# Substitutions in a minibinder against a Sphingobacteriaceae aspartic protease

The surface covered by the binder combined a short helix, several strands and neighbouring loops, and was largely hydrophobic with scattered polar groups. It belonged to a clan AA aspartic protease from Sphingobacteriaceae, possibly one domain of a larger protein. None of these binders was made or assayed; all structures and binding effects were computed.

Target sequence: MEEFIIPLQLINLQGDGFHLLVEVFVYGQSFNLVLDTGASKTSLDKDTITLLLEGEDTIQHLPDQHAVGLGTTTMERYIAVLPEFKIGDLGITAYEVPVFDLSTIKYAYEQLNLPSVIGVLGGDILVEYQAVIDYKSLIMRLCK

Starting binder, 88 residues: GEEEEEEREEVLRKMKRAVKAIVRKYRGKARFNSIIDVQFFAQQLVEKHEDKLEDFDKEEVLALLVLLLWRAYVSGDDDDLDAALAFV

Here is the predicted structure of the unmutated complex.
């Protein structure tokens, strides 16, 4: 079993609020994800992934349901298959990941002069690779 | 200019006041599992309260809602919502 030590970036949201960012790589390009233990699955920005995969693969529309807040009944989802997805030296091939329009979150980060983000790292990765989040050292340990 | 800057600041103050009033109506009534849920809920709030938000830029309103709700969500209790509302 191999261990991977992933640096985390602590982001201050103008006061006592904090987020953790994780650097990931898609087609060798670096992106930031919000580390989100409340999310069951990793999710990426549809427009970003569409541009990155243009001319290679297509994003598939799959009907899905997601109840959110008061009275939400359905939410359509798209699935992208990333040929390669890396977190540090941990690589995943043919990674199937939901994509959504995350433009509001991206805009909010931009307005605060925070690093750009393209999504969230969620439970599918965190559980599969036995994540340990160390706030003291600002690292995440993954096991493959 | 200086006049344009003052007008922009006044618009921002009015927008923040309107957004805070809306968020307070949902104190203890909404739950979030992720920032994606927060974004979707913010979109619903803009639609539901269009009459109170129609004079403001929609993207700015949405961004402010997401940041306010997300800050409260990360903190995890009602006292932190009050702190987030005061910060904005």
């Amino acid at each position: 079993m191999e261990e991977f030590i992933i640096p985390l970036q602590l982001i201050n949201l103008q006061g006592d609020g904090f987020h953790l960012l994780v650097e990931v790589f898609v087609y060798g390009q670096s992106f930031n994800l919000v580390l989100d233990t409340g999310a069951s699955k990793t999710s990426l920005d549809k427009d970003t992934i569409t541009l990155l995969l243009e001319g290679e693969d297509t994003i598939q529309h799959l009907p899905d349901q997601h109840a959110v807040g008061l009275g939400t009944t359905t939410m359509e989802r798209y699935i992208a298959v990333l040929p390669e997805f890396k977190i540090g030296d941990l690589g995943i091939t043919a990674y199937e990941v939901p994509v959504f329009d995350l433009s509001t979150i991206k805009y909010a980060y931009e307005q605060l002069n925070l690093p750009s983000v393209i999504g969230v790292l969620g439970g599918d990765i965190l559980v599969e690779y036995q994540a340990v989040i160390d706030y003291k050292s600002l690292i995440m340990r993954l096991c493959k | 200019g200086e006049e344009e800057e003052e007008e922009r600041e006044e618009v921002l103050r009015k927008m923040k006041r309107a957004v805070k009033a809306i968020v307070r109506k949902y104190r203890g009534k909404a739950r979030f599992n992720s920032i994606i849920d927060v974004q979707f809920f913010a979109q619903q709030l803009v639609e539901k309260h269009e009459d109170k938000l129609e004079d403001f830029d929609k993207e700015e309103v949405l961004a402010l809602l997401v940041l306010l709700l997300w800050r409260a969500y990360v903190s995890g209790d009602d006292d932190d919502l009050d702190a987030a509302l005061a910060f904005v």

Each variant was built on the running best, initially the starting binder, and compared with it. Substitutions always refer to the binder.

## F40->M, E59->I and E60->V

F40 sat in helix 2, and E59 and E60 in helix 3. The starting binder had no reliable placement on the target, so their partners were unknown. For this variant, predicted affinity fell. It too lacked a dependable pose, leaving the loss unexplained.

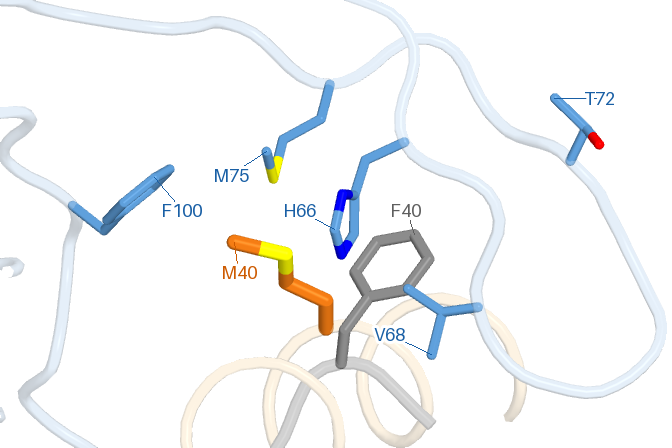
F40->M near target V68, M75 and F100, with the old side chain gray, the new one orange and target residues blue. Only one of the repeated predictions is pictured each time, with dashes for its possible hydrogen bonds; the text goes by what most predictions agree on, which may be fewer bonds.

## N33->S

This substitution shortened a polar loop residue with no known partner. It had no net effect on predicted binding, and the placement stayed uncertain.

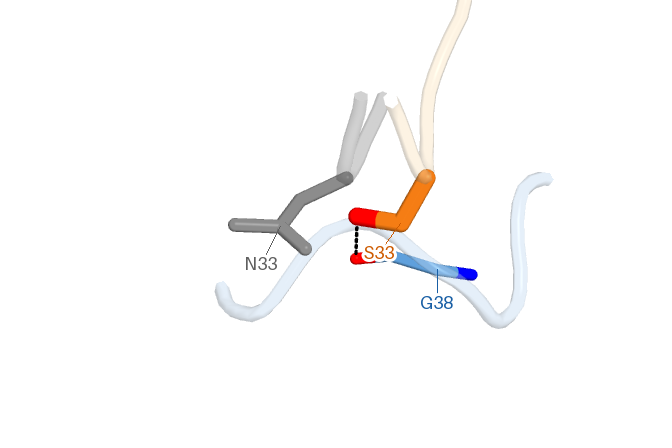
N33->S beside target G38.

## I36->D, D37->L and R71->Y

Neither I36 and D37 in helix 2 nor R71 in helix 3 had assignable contacts. With these substitutions, the binder was predicted to grip the target less well. Swapping hydrophobic and acidic neighbours may have disturbed helix 2, but no trustworthy pose emerged to support that.

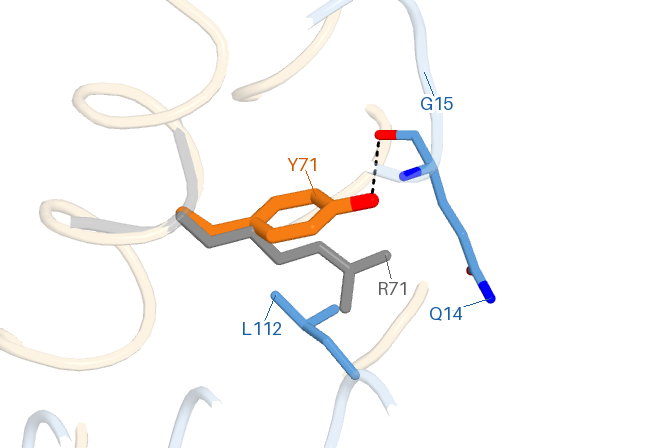
R71->Y near target Q14, G15 and L112, with the old binder laid onto the new pose.

## D37->H and E60->F

Two acidic residues of unknown role, in helices 2 and 3, were exchanged for rings. This lowered computed affinity. The docking remained unresolved and offered no reason.

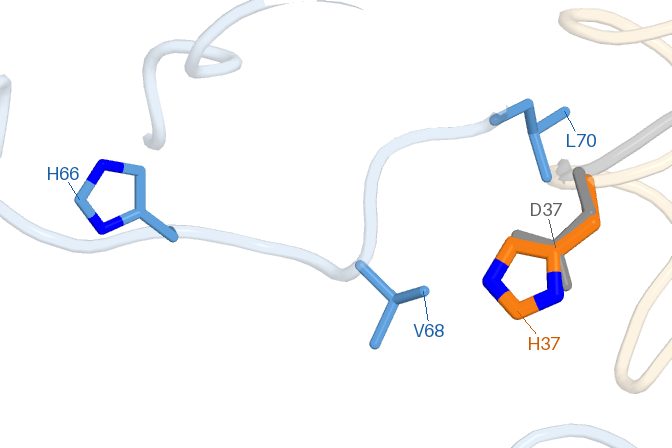
D37->H near target H66, V68 and L70.

## N33->T, Q44->D and F87->M

These positions, in a loop, helix 2 and helix 4, had no established partners. Predicted affinity stayed level, and the variant was not kept. It did adopt a defined pose: T33 formed a backbone hydrogen bond with target A39, D44 hydrogen-bonded to target T73, and M87 lay against target Q14 and L112.

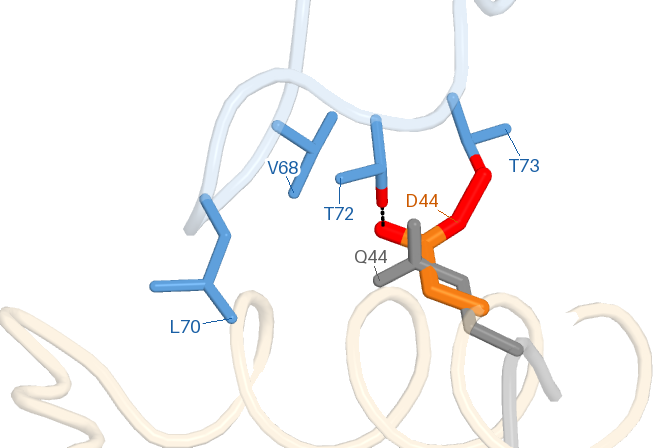
Q44->D among target V68, L70, T72 and T73.

## R8->K, I35->M and E60->L

The running best was still the starting binder, so these residues in helices 1, 2 and 3 had no dependable contacts. Predicted binding was impaired, with no settled pose to explain why. All three variants that replaced E60 fared worse, although each carried other substitutions.

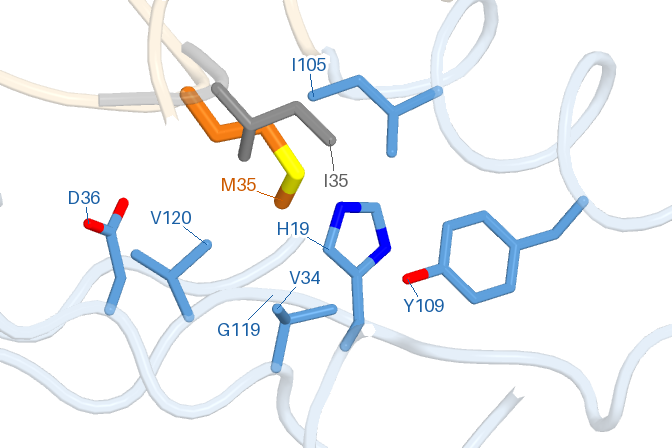
I35->M near target V34, D36, I105, Y109 and V120.

## I36->W and V74->E

Both were aliphatic residues without known partners, in helices 2 and 3. With a large ring at one and a charge at the other, the modelled grip was about the same. The placement remained unclear.

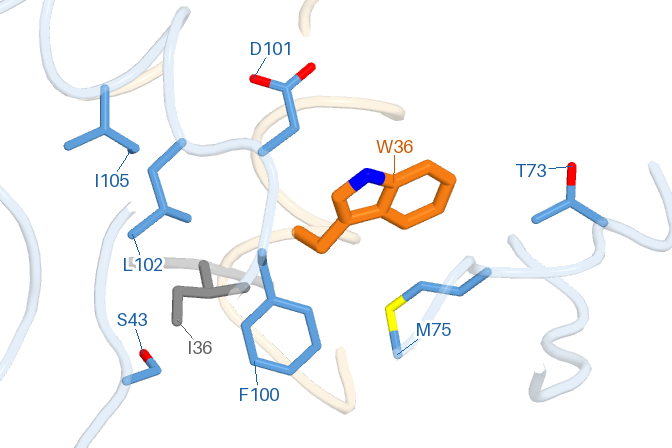
I36->W near target M75, F100, L102 and I105.

## E59->R

This substitution reversed the charge of a helix 3 residue with no assignable contact. It raised predicted affinity and was carried forward. The binder now had a defined pose, with R59 against target Y107. Arginine's long chain and flat cationic tip suit an aromatic ring, and the positive charge may also have eased repulsion between two acidic proteins.

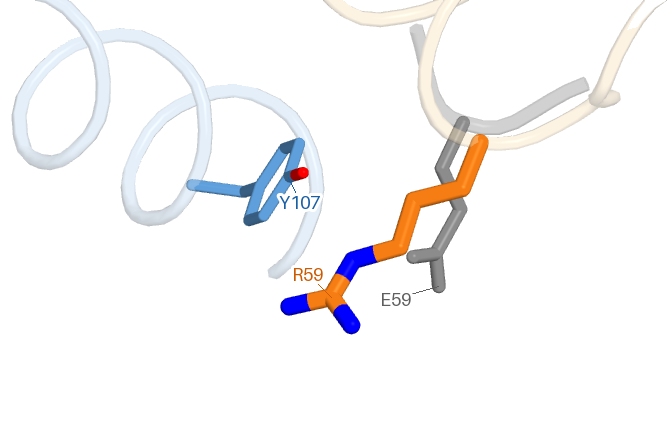
E59->R beside target Y107.

## K14->V, S75->T and A84->I

None of these residues, in helices 1, 3 and 4, touched the target consistently. Predicted affinity rose, and all three substitutions were kept. I84 reached target Q14, T75 grazed target D16, and V14 stayed off the interface. The added hydrophobic bulk at 84 was a plausible contributor, though it was not isolated. The gain came despite binder I36 leaving target S43 and F100, and binder W70 losing a hydrogen bond to target Y109.

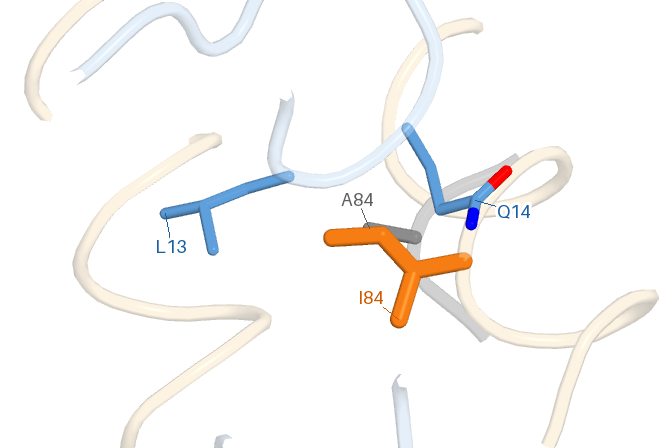
A84->I beside target L13 and Q14.

## V66->F

V66, in helix 3, rested on target T104 alone. Replacing it enhanced predicted binding, and this variant became the running best. F66 spanned target T104, I105 and A108, suggesting that the ring covered a nonpolar face of the target helix that valine was too short to reach. Binder I35 also gained a backbone hydrogen bond to target D36 and contact with target V120, while binder Y26 met target L70.

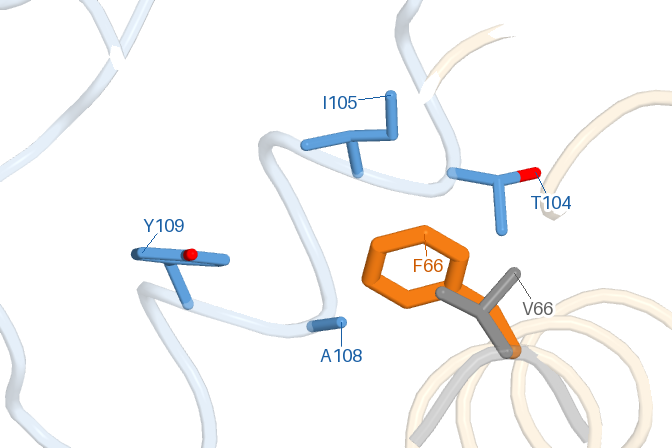
V66->F against target T104, I105, A108 and Y109.

## Y26->M, Q43->D and V74->L

Y26 in helix 1 lay on target L70, Q43 in helix 2 brushed target T104, and V74 in helix 3 touched target G17. With these substitutions, the binder was expected to grip better, and all were retained. M26 and D43 made no lasting contact, whereas L74 extended across target L13, G17 and H19. Binder R71 also reached target L13. Leucine's longer reach over these strands was the likeliest benefit, though the variant could not separate the three.

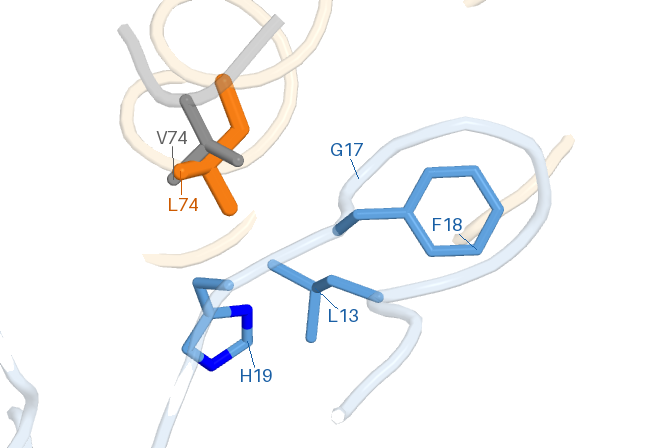
V74->L against target L13, G17, F18 and H19.

## F40->H, L62->Y and L74->S

F40 in helix 2 skimmed target M75. In helix 3, L62 skimmed target T104, and L74 covered target L13, G17 and H19. The substitutions lowered predicted affinity sharply. H40 met target M75 and F100, and Y62 met target T104, but S74 lost hold of the strands. Binder W70 also parted from target L13 and Y109. A small polar residue at 74 probably left that patch uncovered, although the other two substitutions may have shared the cost.

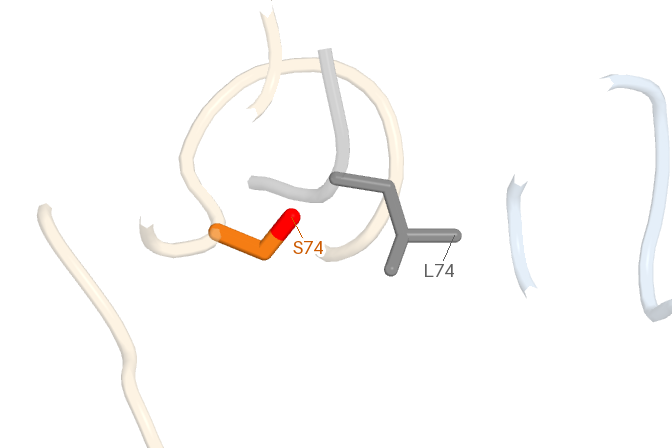
L74->S, with the old binder laid onto the new pose and no target residue near enough to draw.

## Q39->Y, A63->T and R71->W

Q39 in helix 2 hydrogen-bonded to the backbone of target D101 and I105 while lying against target L102, T104 and I105. In helix 3, A63 sat on target Y107 and A108, and R71 bonded to the backbone of target L13 and Q14. For this variant, computed affinity fell steeply. Y39 added contact with target M75 but lost the bond to target I105, W71 kept only nonpolar contacts, and T63 kept alanine's partners. The rings apparently could not replace the lost hydrogen bonds, and threonine may have crowded a close fit.

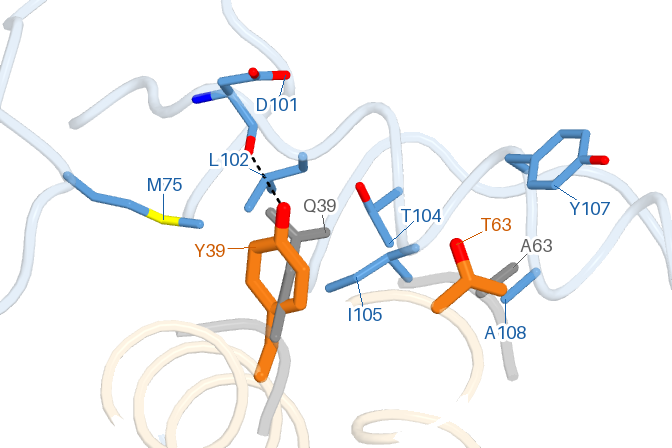
Q39->Y and A63->T near target D101, L102, T104, I105, Y107 and A108.

## W70->E

W70, in helix 3, leaned on target L13 and hydrogen-bonded to target Y109. Its replacement had no net effect on modelled binding and was not adopted. E70 hydrogen-bonded to target H19, while binder R71 lost its backbone bonds to target L13 and Q14. The new polar pairing, with small gains elsewhere, may have offset the losses.

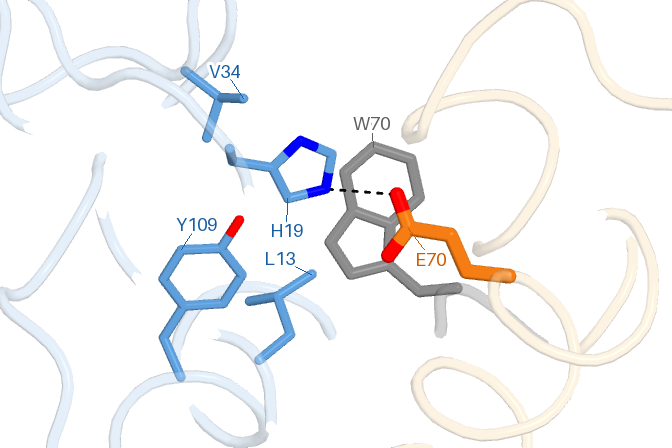
W70->E among target L13, H19, V34 and Y109.

## I35->Y, L67->K and R71->G

I35 in helix 2 nestled against target I105 and V120, with its backbone bonded to target D36. In helix 3, L67 touched target A108 and L112, and R71 held target L13 and Q14. With these substitutions, the predicted grip was far worse, and the binder no longer docked reliably. Crowding at 35, a charge against nonpolar residues at 67 and a helix-weakening glycine at 71 were all plausible causes.

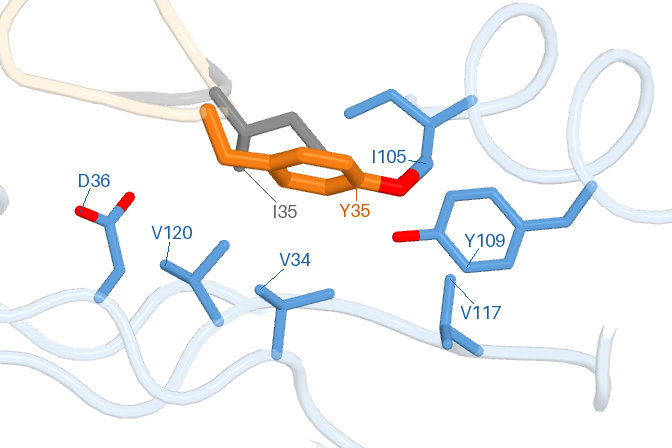
I35->Y near target V34, D36, I105, Y109 and V120.

## E4->T and F87->L

E4 lay in a loop with no persistent target contact, and F87 in helix 4 touched target Q14. The pair raised predicted affinity and was carried forward. T4 stayed off the interface, while L87 contacted both target Q14 and L112. Binder R71 traded its backbone bonds for a hydrogen bond to target Q14 itself. Leucine may have fitted this edge better than a rigid ring, although removing the charge at 4 could also have helped.

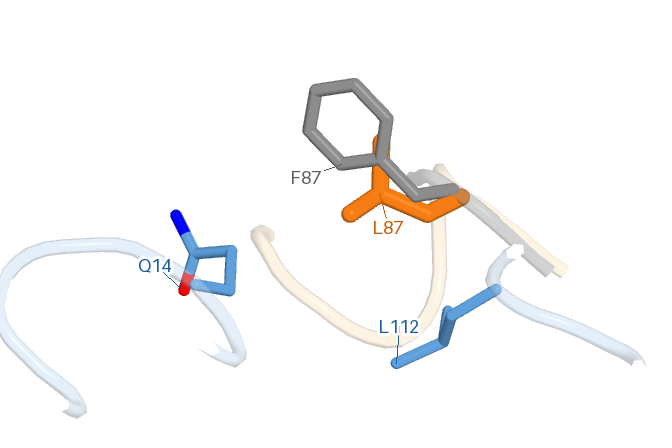
F87->L beside target Q14 and L112.

## F56->V

F56 sat in the loop before helix 3 and had no regular contact with the target. For this variant, predicted affinity fell steeply. V56 made no contact either, but binder F66 lost target Y109 and binder I84 lost target L13, while a few other contacts formed. These shifts did not readily explain so large a drop; the ring may have supported the binder's own fold.

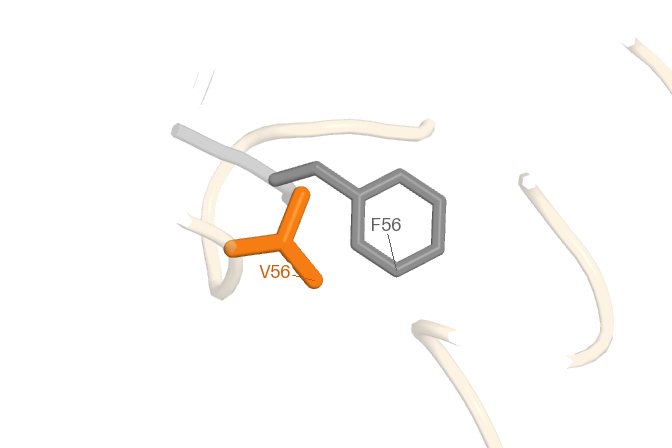
F56->V, with no target residue near enough to draw.

## I35->M and A83->R

I35 touched target I105 and Y109, with its backbone bonded to target D36, and A83 in helix 4 only grazed target Q14. Predicted binding was impaired. Yet M35 added target V34 and V120, R83 brushed target Q14, G15 and D16, and binder R71 formed a salt bridge with target D16. Binder F66 lost target Y109, and binder I84 lost target L112, so the longer side chains may have displaced better packing.

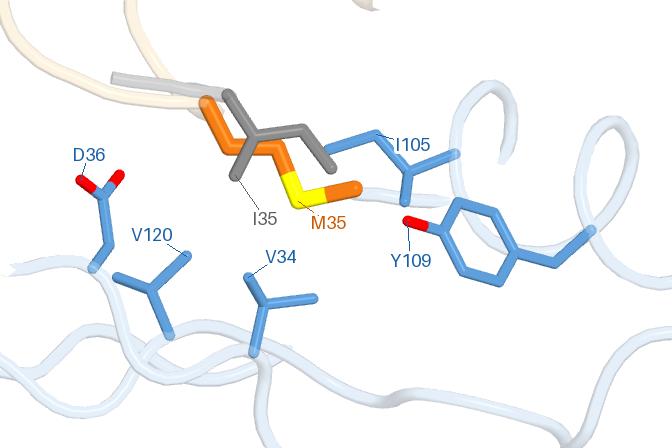
I35->M among target V34, D36, I105, Y109 and V120.

## What the predictions favor

The best design was the one completed by E4->T and F87->L. It also carried K14->V, Y26->M, Q43->D, E59->R, V66->F, V74->L, S75->T and A84->I. It had a confidently modelled interface and was predicted to bind far better than the start.

Final binder: GEETEEEREEVLRVMKRAVKAIVRKMRGKARFNSIIDVQFFADQLVEKHEDKLEDFDKREVLALLFLLLWRAYLTGDDDDLDAILALV

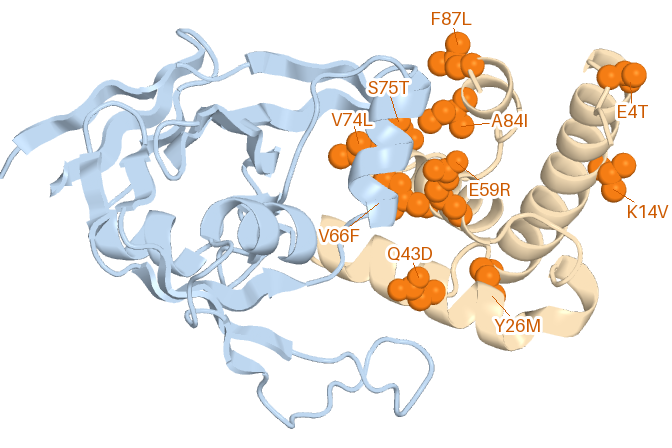
The final complex, with the target pale blue, the binder pale orange and side chains that differ from the start as orange spheres.

The predictions favored close coverage of the target helix from T104 to L112. The clearest evidence, from single substitutions, supported arginine at binder position 59 against target Y107 and phenylalanine at 66 across the helix face. Binder E60, A63 and L67 added a hydrogen bond, a small side chain and a hydrophobic one along the same helix.

Evidence from combined substitutions favored aliphatic residues at binder positions 74, 84 and 87 around target L13, Q14, H19 and L112. It also favored keeping isoleucine at 35 and the hydrogen-bonding side chains of binder Q39 and R71. Position 70 accepted either tryptophan or glutamate.

The changes to avoid were rings at 39 or 71, larger or longer residues at 35, a charge at 67, serine at 74 and hydrophobic replacements at 60, though each was seen only alongside other substitutions. The predictions also favored preserving binder F56, whose replacement by valine was costly even though it lay outside the interface.